The target was a bacterial DUF4276 family protein.

Target sequence: MKQLRYTLLSDGSSDNAALLPILTWLLRENGVTTAIEALWAELRHLPTPPRSLPQRIRTGLHYYPCDLLFVHRDAEKQPYSTRKAEVERAIESVARGSVIPPAVCVIPVRMQEAWLLIDEEAIRSAAGNPNGKQPLSLPPISRLEDLPDPKRELHELMCEASGLSGRRRKRSQVRSLTRRVAGFIMDFAPLRRLSAFNALETDLSETVLKHGWGDNRL

Starting minibinder: DMYDEVLELMKEASEALHKVAKELGMSEEEYAEIMRELPRAIQRLYQQYQQEEVQRQRRRRRGGR

The predicted pose of the binder on its target:
Amino acid sequence: MKQLRYTLLSDGSSDNAALLPILTWLLRENGVTTAIEALWAELRHLPTPPRSLPQRIRTGLHYYPCDLLFVHRDAEKQPYSTRKAEVERAIESVARGSVIPPAVCVIPVRMQEAWLLIDEEAIRSAAGNPNGKQPLSLPPISRLEDLPDPKRELHELMCEASGLSGRRRKRSQVRSLTRRVAGFIMDFAPLRRLSAFNALETDLSETVLKHGWGDNRL
Amino acid sequence: DMYDEVLELMKEASEALHKVAKELGMSEEEYAEIMRELPRAIQRLYQQYQQEEVQRQRRRRRGGR
Repeated sequence: MKQLRYTLLSDGSSDNAALLPILTWLLRENGVTTAIEALWAELRHLPTPPRSLPQRIRTGLHYYPCDLLFVHRDAEKQPYSTRKAEVERAIESVARGSVIPPAVCVIPVRMQEAWLLIDEEAIRSAAGNPNGKQPLSLPPISRLEDLPDPKRELHELMCEASGLSGRRRKRSQVRSLTRRVAGFIMDFAPLRRLSAFNALETDLSETVLKHGWGDNRL
Repeated sequence: DMYDEVLELMKEASEALHKVAKELGMSEEEYAEIMRELPRAIQRLYQQYQQEEVQRQRRRRRGGR
């Protein structure tokens, strides 16, 4: 295999591209050494964007054909297992009617932003203040899956990291920068302590092995 | 934000291409080929832009500039 192409399909909110650095890192960590082409299924520009998850899967694969599909949904207020079962049912529904590539579920507990709260320096860099000295109060890793609102936590840390004066800095100006954080993180290994991330790595590792995408000399 | 600007351009381009495709009697497969290539090119440029920004920030943090 000269190249592995993957497509990320998410719920259509902005920031889904933030998962691409994480997923590429995880593929590398699980033995993929070939070139990786990472795309996300941007469907919002289509004349009639699909609404249901099975339709979104079909449409996403039609315009973004790939060797590996990641289907992402934040668990939000649902239990992880409930959300994963929902995504699995949608995948199975499409697979009954057509041949699809291997698919892996990506189900962060609460929100994907919890996976970005691991690197103080990355947050400073994303906020445009890489040399800032103010300490940031990141939540401990053990609490990340218990945070009620990881998106709000990240936004507040970004505001603090920006180093702007204690005045009136508009929170909306910082919000657009939060999608950059994943690109500044070099090492996602701390996330292996999170149950949802560990489950993702387990499923991905099994998929890589099953399809022979790894660099193991078999 | 650069990605929001890119998305707006993609929406405008998609609308214009859709109108032209209808006027030319373009097949659905011909239209789909275009709609596969344009968003991919845009995403490649966006990812290059992000990588360049990361490298620039790393030089500022490590190089002491």

All structures and binding outcomes described here were computed by a model, and none was measured.

## Mutant 1: position 14

Threonine in place of the binder's Ser14, in helix 1, was predicted to improve binding. Serine had touched target His45 and hydrogen-bonded to its backbone, whereas threonine kept only the packing. Binder Tyr3 also traded its hydrogen bonds to target Trp40 and Glu42 for packing against Asp15, Ala17 and Arg179. The added methyl group may have suited the histidine ring, but the contacts did not clearly explain the gain. This mutant became the parent.

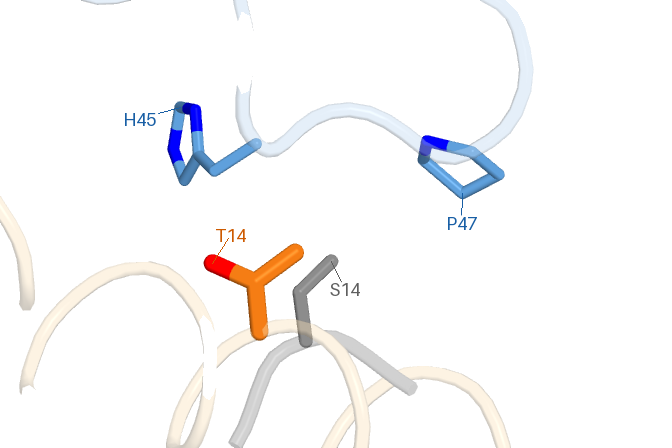
Threonine in place of Ser14 near target His45 and Pro47, with the old side chain gray, the new one orange and target residues blue. Dashes in these pictures mark polar contacts in a single prediction; the text follows the consensus of the predictions, so the two can differ.

## Mutant 2: position 46

With arginine in place of Tyr46, in helix 2, the design was less likely to bind, by the model. Both side chains lay against target Trp40, but arginine brought a positive charge close to target Arg179. Binder Tyr3 also lost its contacts with Arg179, Asp15 and Ala17. Charge repulsion was a plausible cause, and Tyr46 was retained.

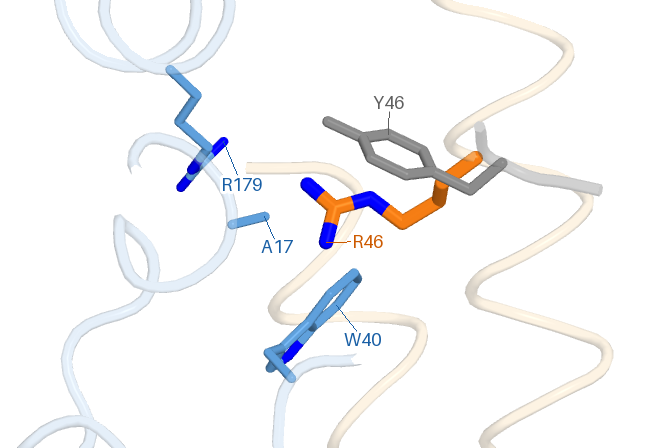
Arginine in place of Tyr46, with target Ala17, Trp40 and Arg179.

## Mutant 3: positions 40, 44 and 58

Lysine in place of Arg40, tryptophan in place of Arg44 and glutamine in place of Arg58 together left predicted binding about the same. The binder's Arg40 and Arg44 had formed salt bridges with target Glu37, and neither replacement did. Lys40 stayed near the like-charged target Arg5, Trp44 found no stable partner, and Gln58 only grazed target Met186. The salt bridges thus appeared dispensable, at least in this combination. The parent was kept.

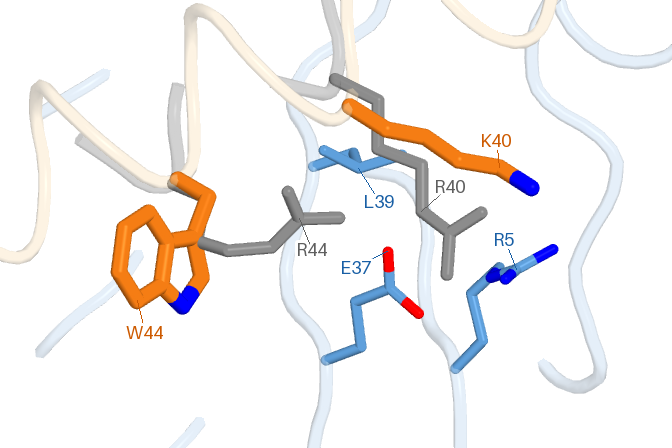
Lysine in place of Arg40 and tryptophan in place of Arg44, with target Arg5, Glu37 and Leu39.

## Mutant 4: positions 1, 10 and 14

Leucine in place of Asp1, tyrosine in place of Met10 and leucine in place of Thr14 were jointly predicted to impair binding. The first mutation removed a salt bridge to target Arg179. Methionine had rested on target Glu42 and His45, whereas Tyr10 merely brushed Glu42 and Tyr64. Leu14 still met His45, but binder Tyr3 lost several contacts. The missing charge pair or the looser fit may have contributed, though no mutation was isolated, and none was kept.

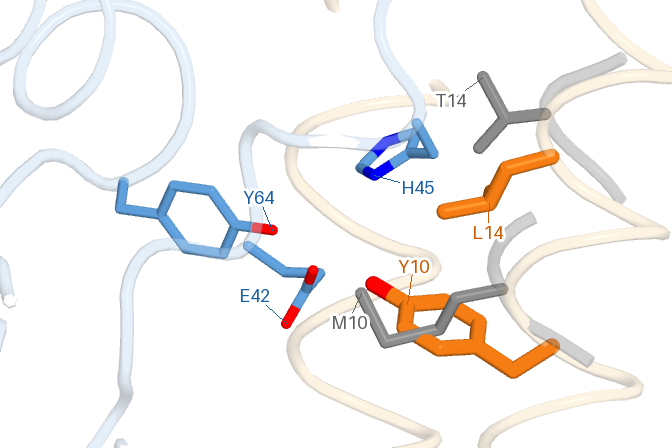
Tyrosine in place of Met10 and leucine in place of Thr14, with target Glu42, His45 and Tyr64.

## Mutant 5: position 10

Glutamine in place of Met10 made the design more likely to bind, by the model. It gave up methionine's contact with target His45, stayed against Glu42 and added a hydrogen bond to Tyr64. A flexible side chain ending in an amide probably suited this polar patch better than either methionine or a bulky ring. Gln10 joined Thr14 in the new parent.

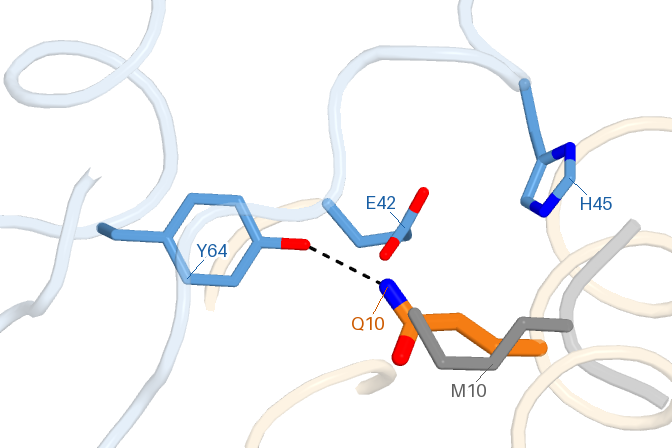
Glutamine in place of Met10, with target Glu42, His45 and Tyr64.

## Mutant 6: positions 7, 36 and 43

Isoleucine in place of Leu7, lysine in place of Arg36 and glutamate in place of Gln43 were predicted to impair binding severely. The model could no longer place the binder reliably, so the new contacts were unknown. In the parent, Leu7 touched target Glu42, while Arg36 lay on target Tyr63 and Pro65 and hydrogen-bonded to the His62 backbone. Gln43 packed against target Leu39 and Trp40 and bonded to the Trp40 backbone. Glutamate lacks glutamine's amide donor and lysine offers fewer bonding geometries than arginine, so either backbone bond may have suffered. The mutant was discarded.

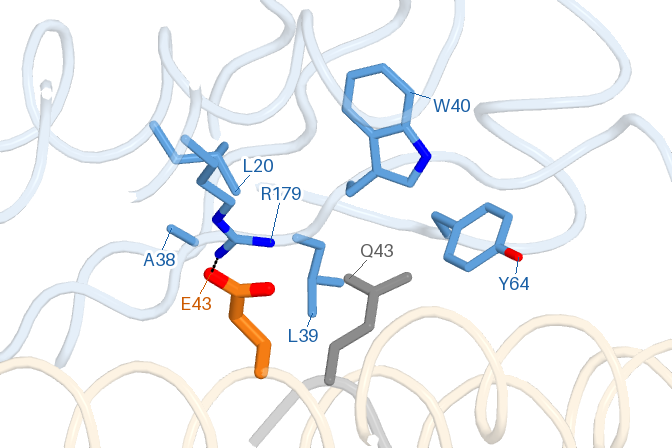
Glutamate in place of Gln43, with target residues including Ala38, Leu39, Trp40 and Tyr64.

## Mutant 7: positions 3, 31 and 32

A design with arginine in place of Tyr3, phenylalanine in place of Tyr31 and tyrosine in place of Ala32 was far less likely to bind, by the model. Tyr3 had spanned target Ala17, Trp40 and Arg179, but arginine touched only the last, which shared its charge. Binder Tyr32 reached target Leu46, Pro47 and Tyr63, where alanine had made little contact, yet binder positions 31 and 35 both lost Tyr63. Disruption in either region could have explained the decline, and the parent stood.

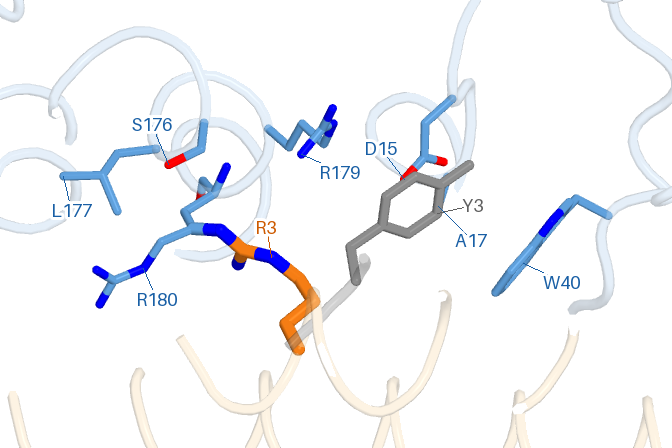
Arginine in place of Tyr3, with target residues including Asp15, Ala17, Trp40 and Arg179.

## Mutant 8: position 7

Methionine in place of Leu7 made little difference to predicted binding. The longer side chain kept leucine's contact with target Glu42 and also reached Trp40. This extra packing apparently added little, and leucine stayed.

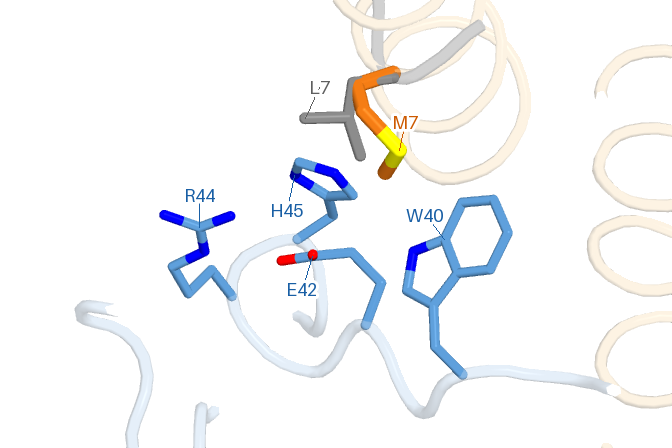
Methionine in place of Leu7, with target Trp40, Glu42, Arg44 and His45.

## Mutant 9: position 53

Predicted binding was essentially unchanged with tyrosine in place of Glu53, late in helix 2. A salt bridge to target Arg180 gave way to a hydrogen bond with that residue and packing against both it and Phe184. The two arrangements seemed to be of similar worth, and the mutation was not adopted.

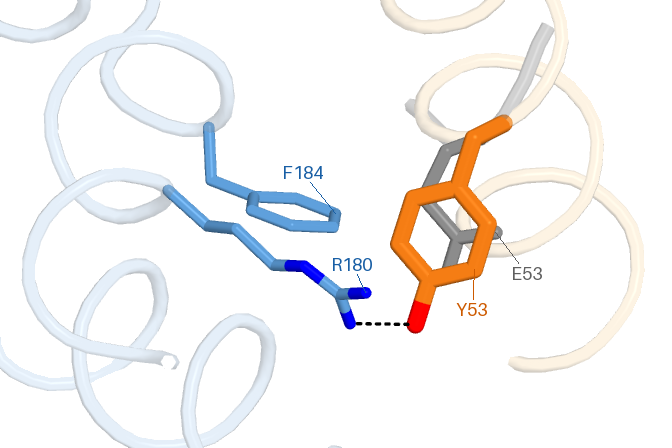
Tyrosine in place of Glu53, with target Arg180 and Phe184.

## Mutant 10: position 39

Histidine in place of Pro39, within helix 2, left the design about as likely to bind, by the model. Like proline, it packed against target Tyr64, and it added a hydrogen bond there. Binder Gln43 meanwhile lost contact with target Leu39, which may have offset the new bond. The parent was unchanged.

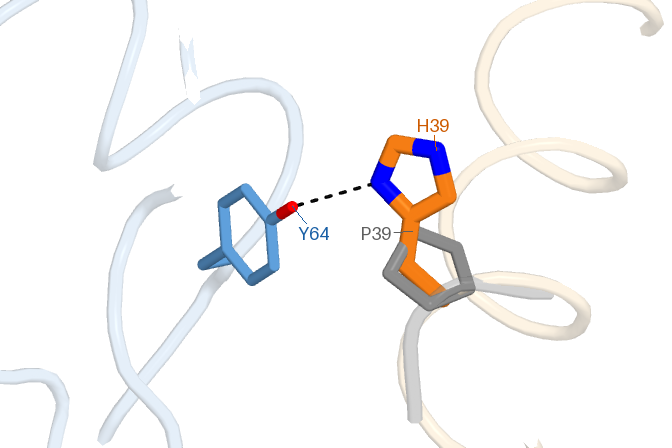
Histidine in place of Pro39, with target Tyr64.

## Mutant 11: position 54

Leucine in place of Val54 had no clear effect on predicted binding. Valine had touched target Phe184, whereas leucine met Met186. Binder Glu53 lost its salt bridge to target Arg180, and binder Arg61 gained one to target Asp119. This end of the helix appeared able to rearrange at little cost. Valine was retained.

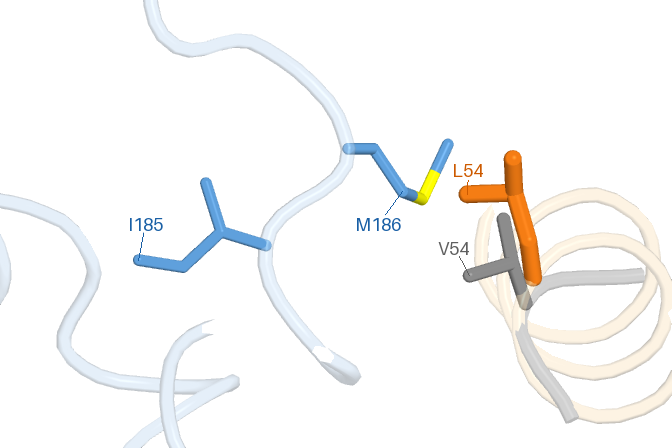
Leucine in place of Val54, with target Ile185 and Met186 and the old binder overlaid on the new pose.

## Mutant 12: positions 10, 11 and 31

Tyrosine in place of Gln10, glutamate in place of Lys11 and phenylalanine in place of Tyr31 were predicted to impair binding greatly. Tyr10 hydrogen-bonded to target His45 and gave up glutamine's contacts with Glu42 and Tyr64, while Glu11 touched His45 as lysine had. As in mutant 7, binder Phe31 and Met35 both lacked contact with target Tyr63. The recurrence suggested a role for the Tyr31 hydroxyl, although Tyr10 had also appeared in an impaired mutant and neither was tested alone. These mutations were dropped.

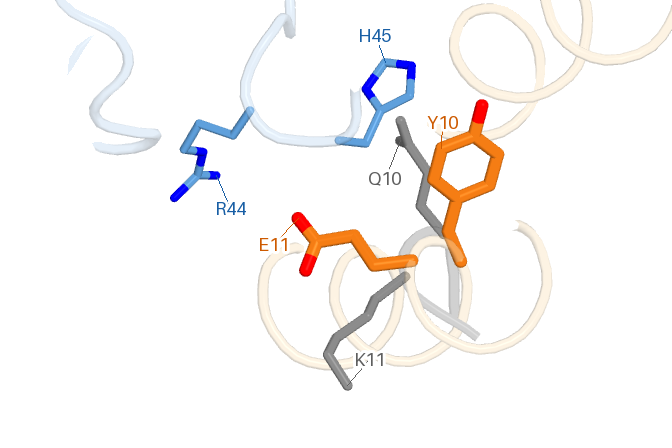
Tyrosine in place of Gln10 and glutamate in place of Lys11, with target Arg44 and His45 and the old binder overlaid on the new pose.

## Mutant 13: position 60

With tryptophan in place of Arg60, the model rated binding about as likely as before. Both residues only skimmed target Pro130 and Asn131, so the large ring presumably had little surface to cover. The parent was kept.

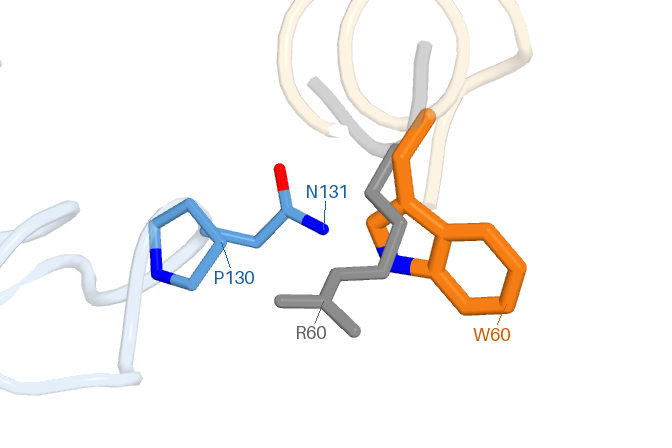
Tryptophan in place of Arg60, with target Pro130 and Asn131.

## Mutant 14: positions 35, 39 and 47

Phenylalanine in place of Met35, histidine in place of Pro39 and histidine in place of Gln47 were together predicted to improve binding. Methionine had touched only target Tyr63, whereas phenylalanine packed against Leu46, Tyr63 and Tyr64. Binder His39 again hydrogen-bonded to Tyr64, while Gln10 lost its bond to that residue. Binder His47 preserved glutamine's hydrogen bond to the target Ala38 backbone. Since His39 alone had been neutral, fuller packing in this aromatic, hydrophobic patch was a plausible explanation, but Phe35 was never isolated. All three mutations passed into the new parent.

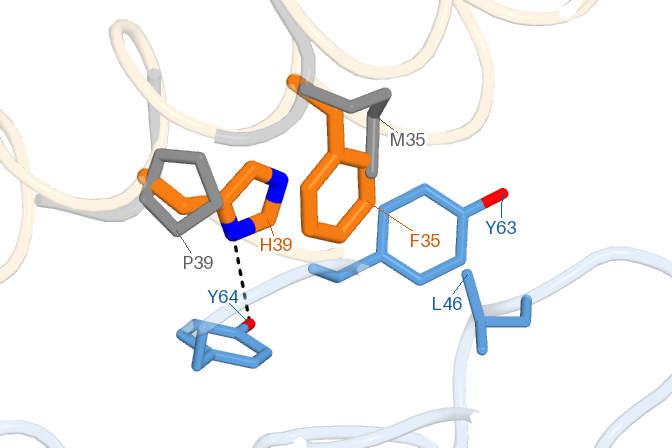
Phenylalanine in place of Met35 and histidine in place of Pro39, with target Leu46, Tyr63 and Tyr64.

## Mutant 15: position 7

Alanine in place of Leu7 left predicted binding largely unaltered. It lost leucine's packing against target Glu42 and came only into glancing contact with target Arg44 and His45. Together with the methionine result, this implied that side-chain size mattered little here. Leucine was retained.

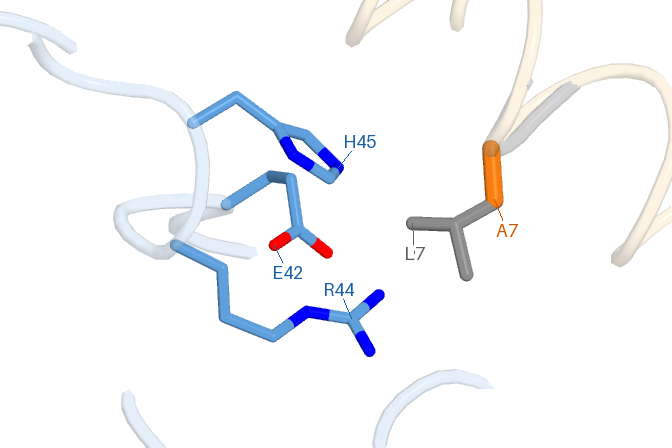
Alanine in place of Leu7, with target Glu42, Arg44 and His45.

## What the predictions favored

The best design was mutant 14, which carried Gln10, Thr14, Phe35, His39 and His47. By the model, it was far more likely to bind than the starting design, and its interface was predicted with confidence.

Final sequence: DMYDEVLELQKEATEALHKVAKELGMSEEEYAEIFRELHRAIQRLYHQYQQEEVQRQRRRRRGGR

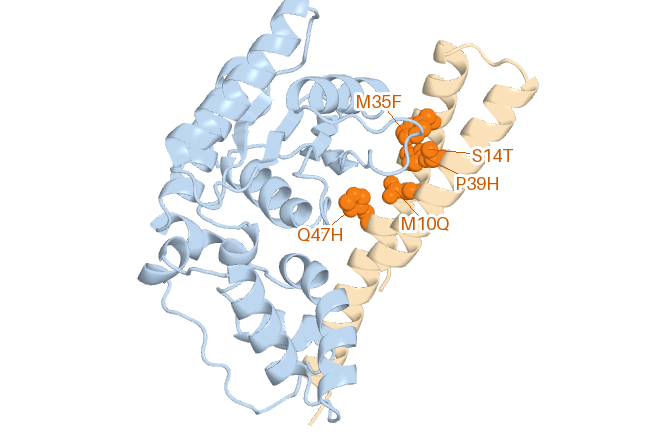
The whole final complex, with the target pale blue, the binder pale orange and side chains that differ from the start shown as orange spheres.

The predictions favored aromatic cover for two regions of the target. Binder Tyr31, Phe35 and His39 covered the patch around Leu46, Tyr63 and Tyr64, while binder Tyr3 and Tyr46 lay against Trp40. Binder Arg36, Gln43 and His47 supplied hydrogen bonds to the target backbone, and Asp1 and Asp4 complemented target Arg179. Single mutations supported glutamine at position 10 beside target Glu42, threonine at 14 beside His45, and tyrosine over arginine at 46. The other preferences rested on combined mutations or modelled contacts. Positions 7, 53, 54 and 60 tolerated the single changes tried, without predicted gain.

The predictions argued against placing positive charge near target Arg179. More tentatively, they disfavored tyrosine at position 10, removal of the Tyr31 hydroxyl, and disturbance of the backbone bonds made by Arg36 and Gln43.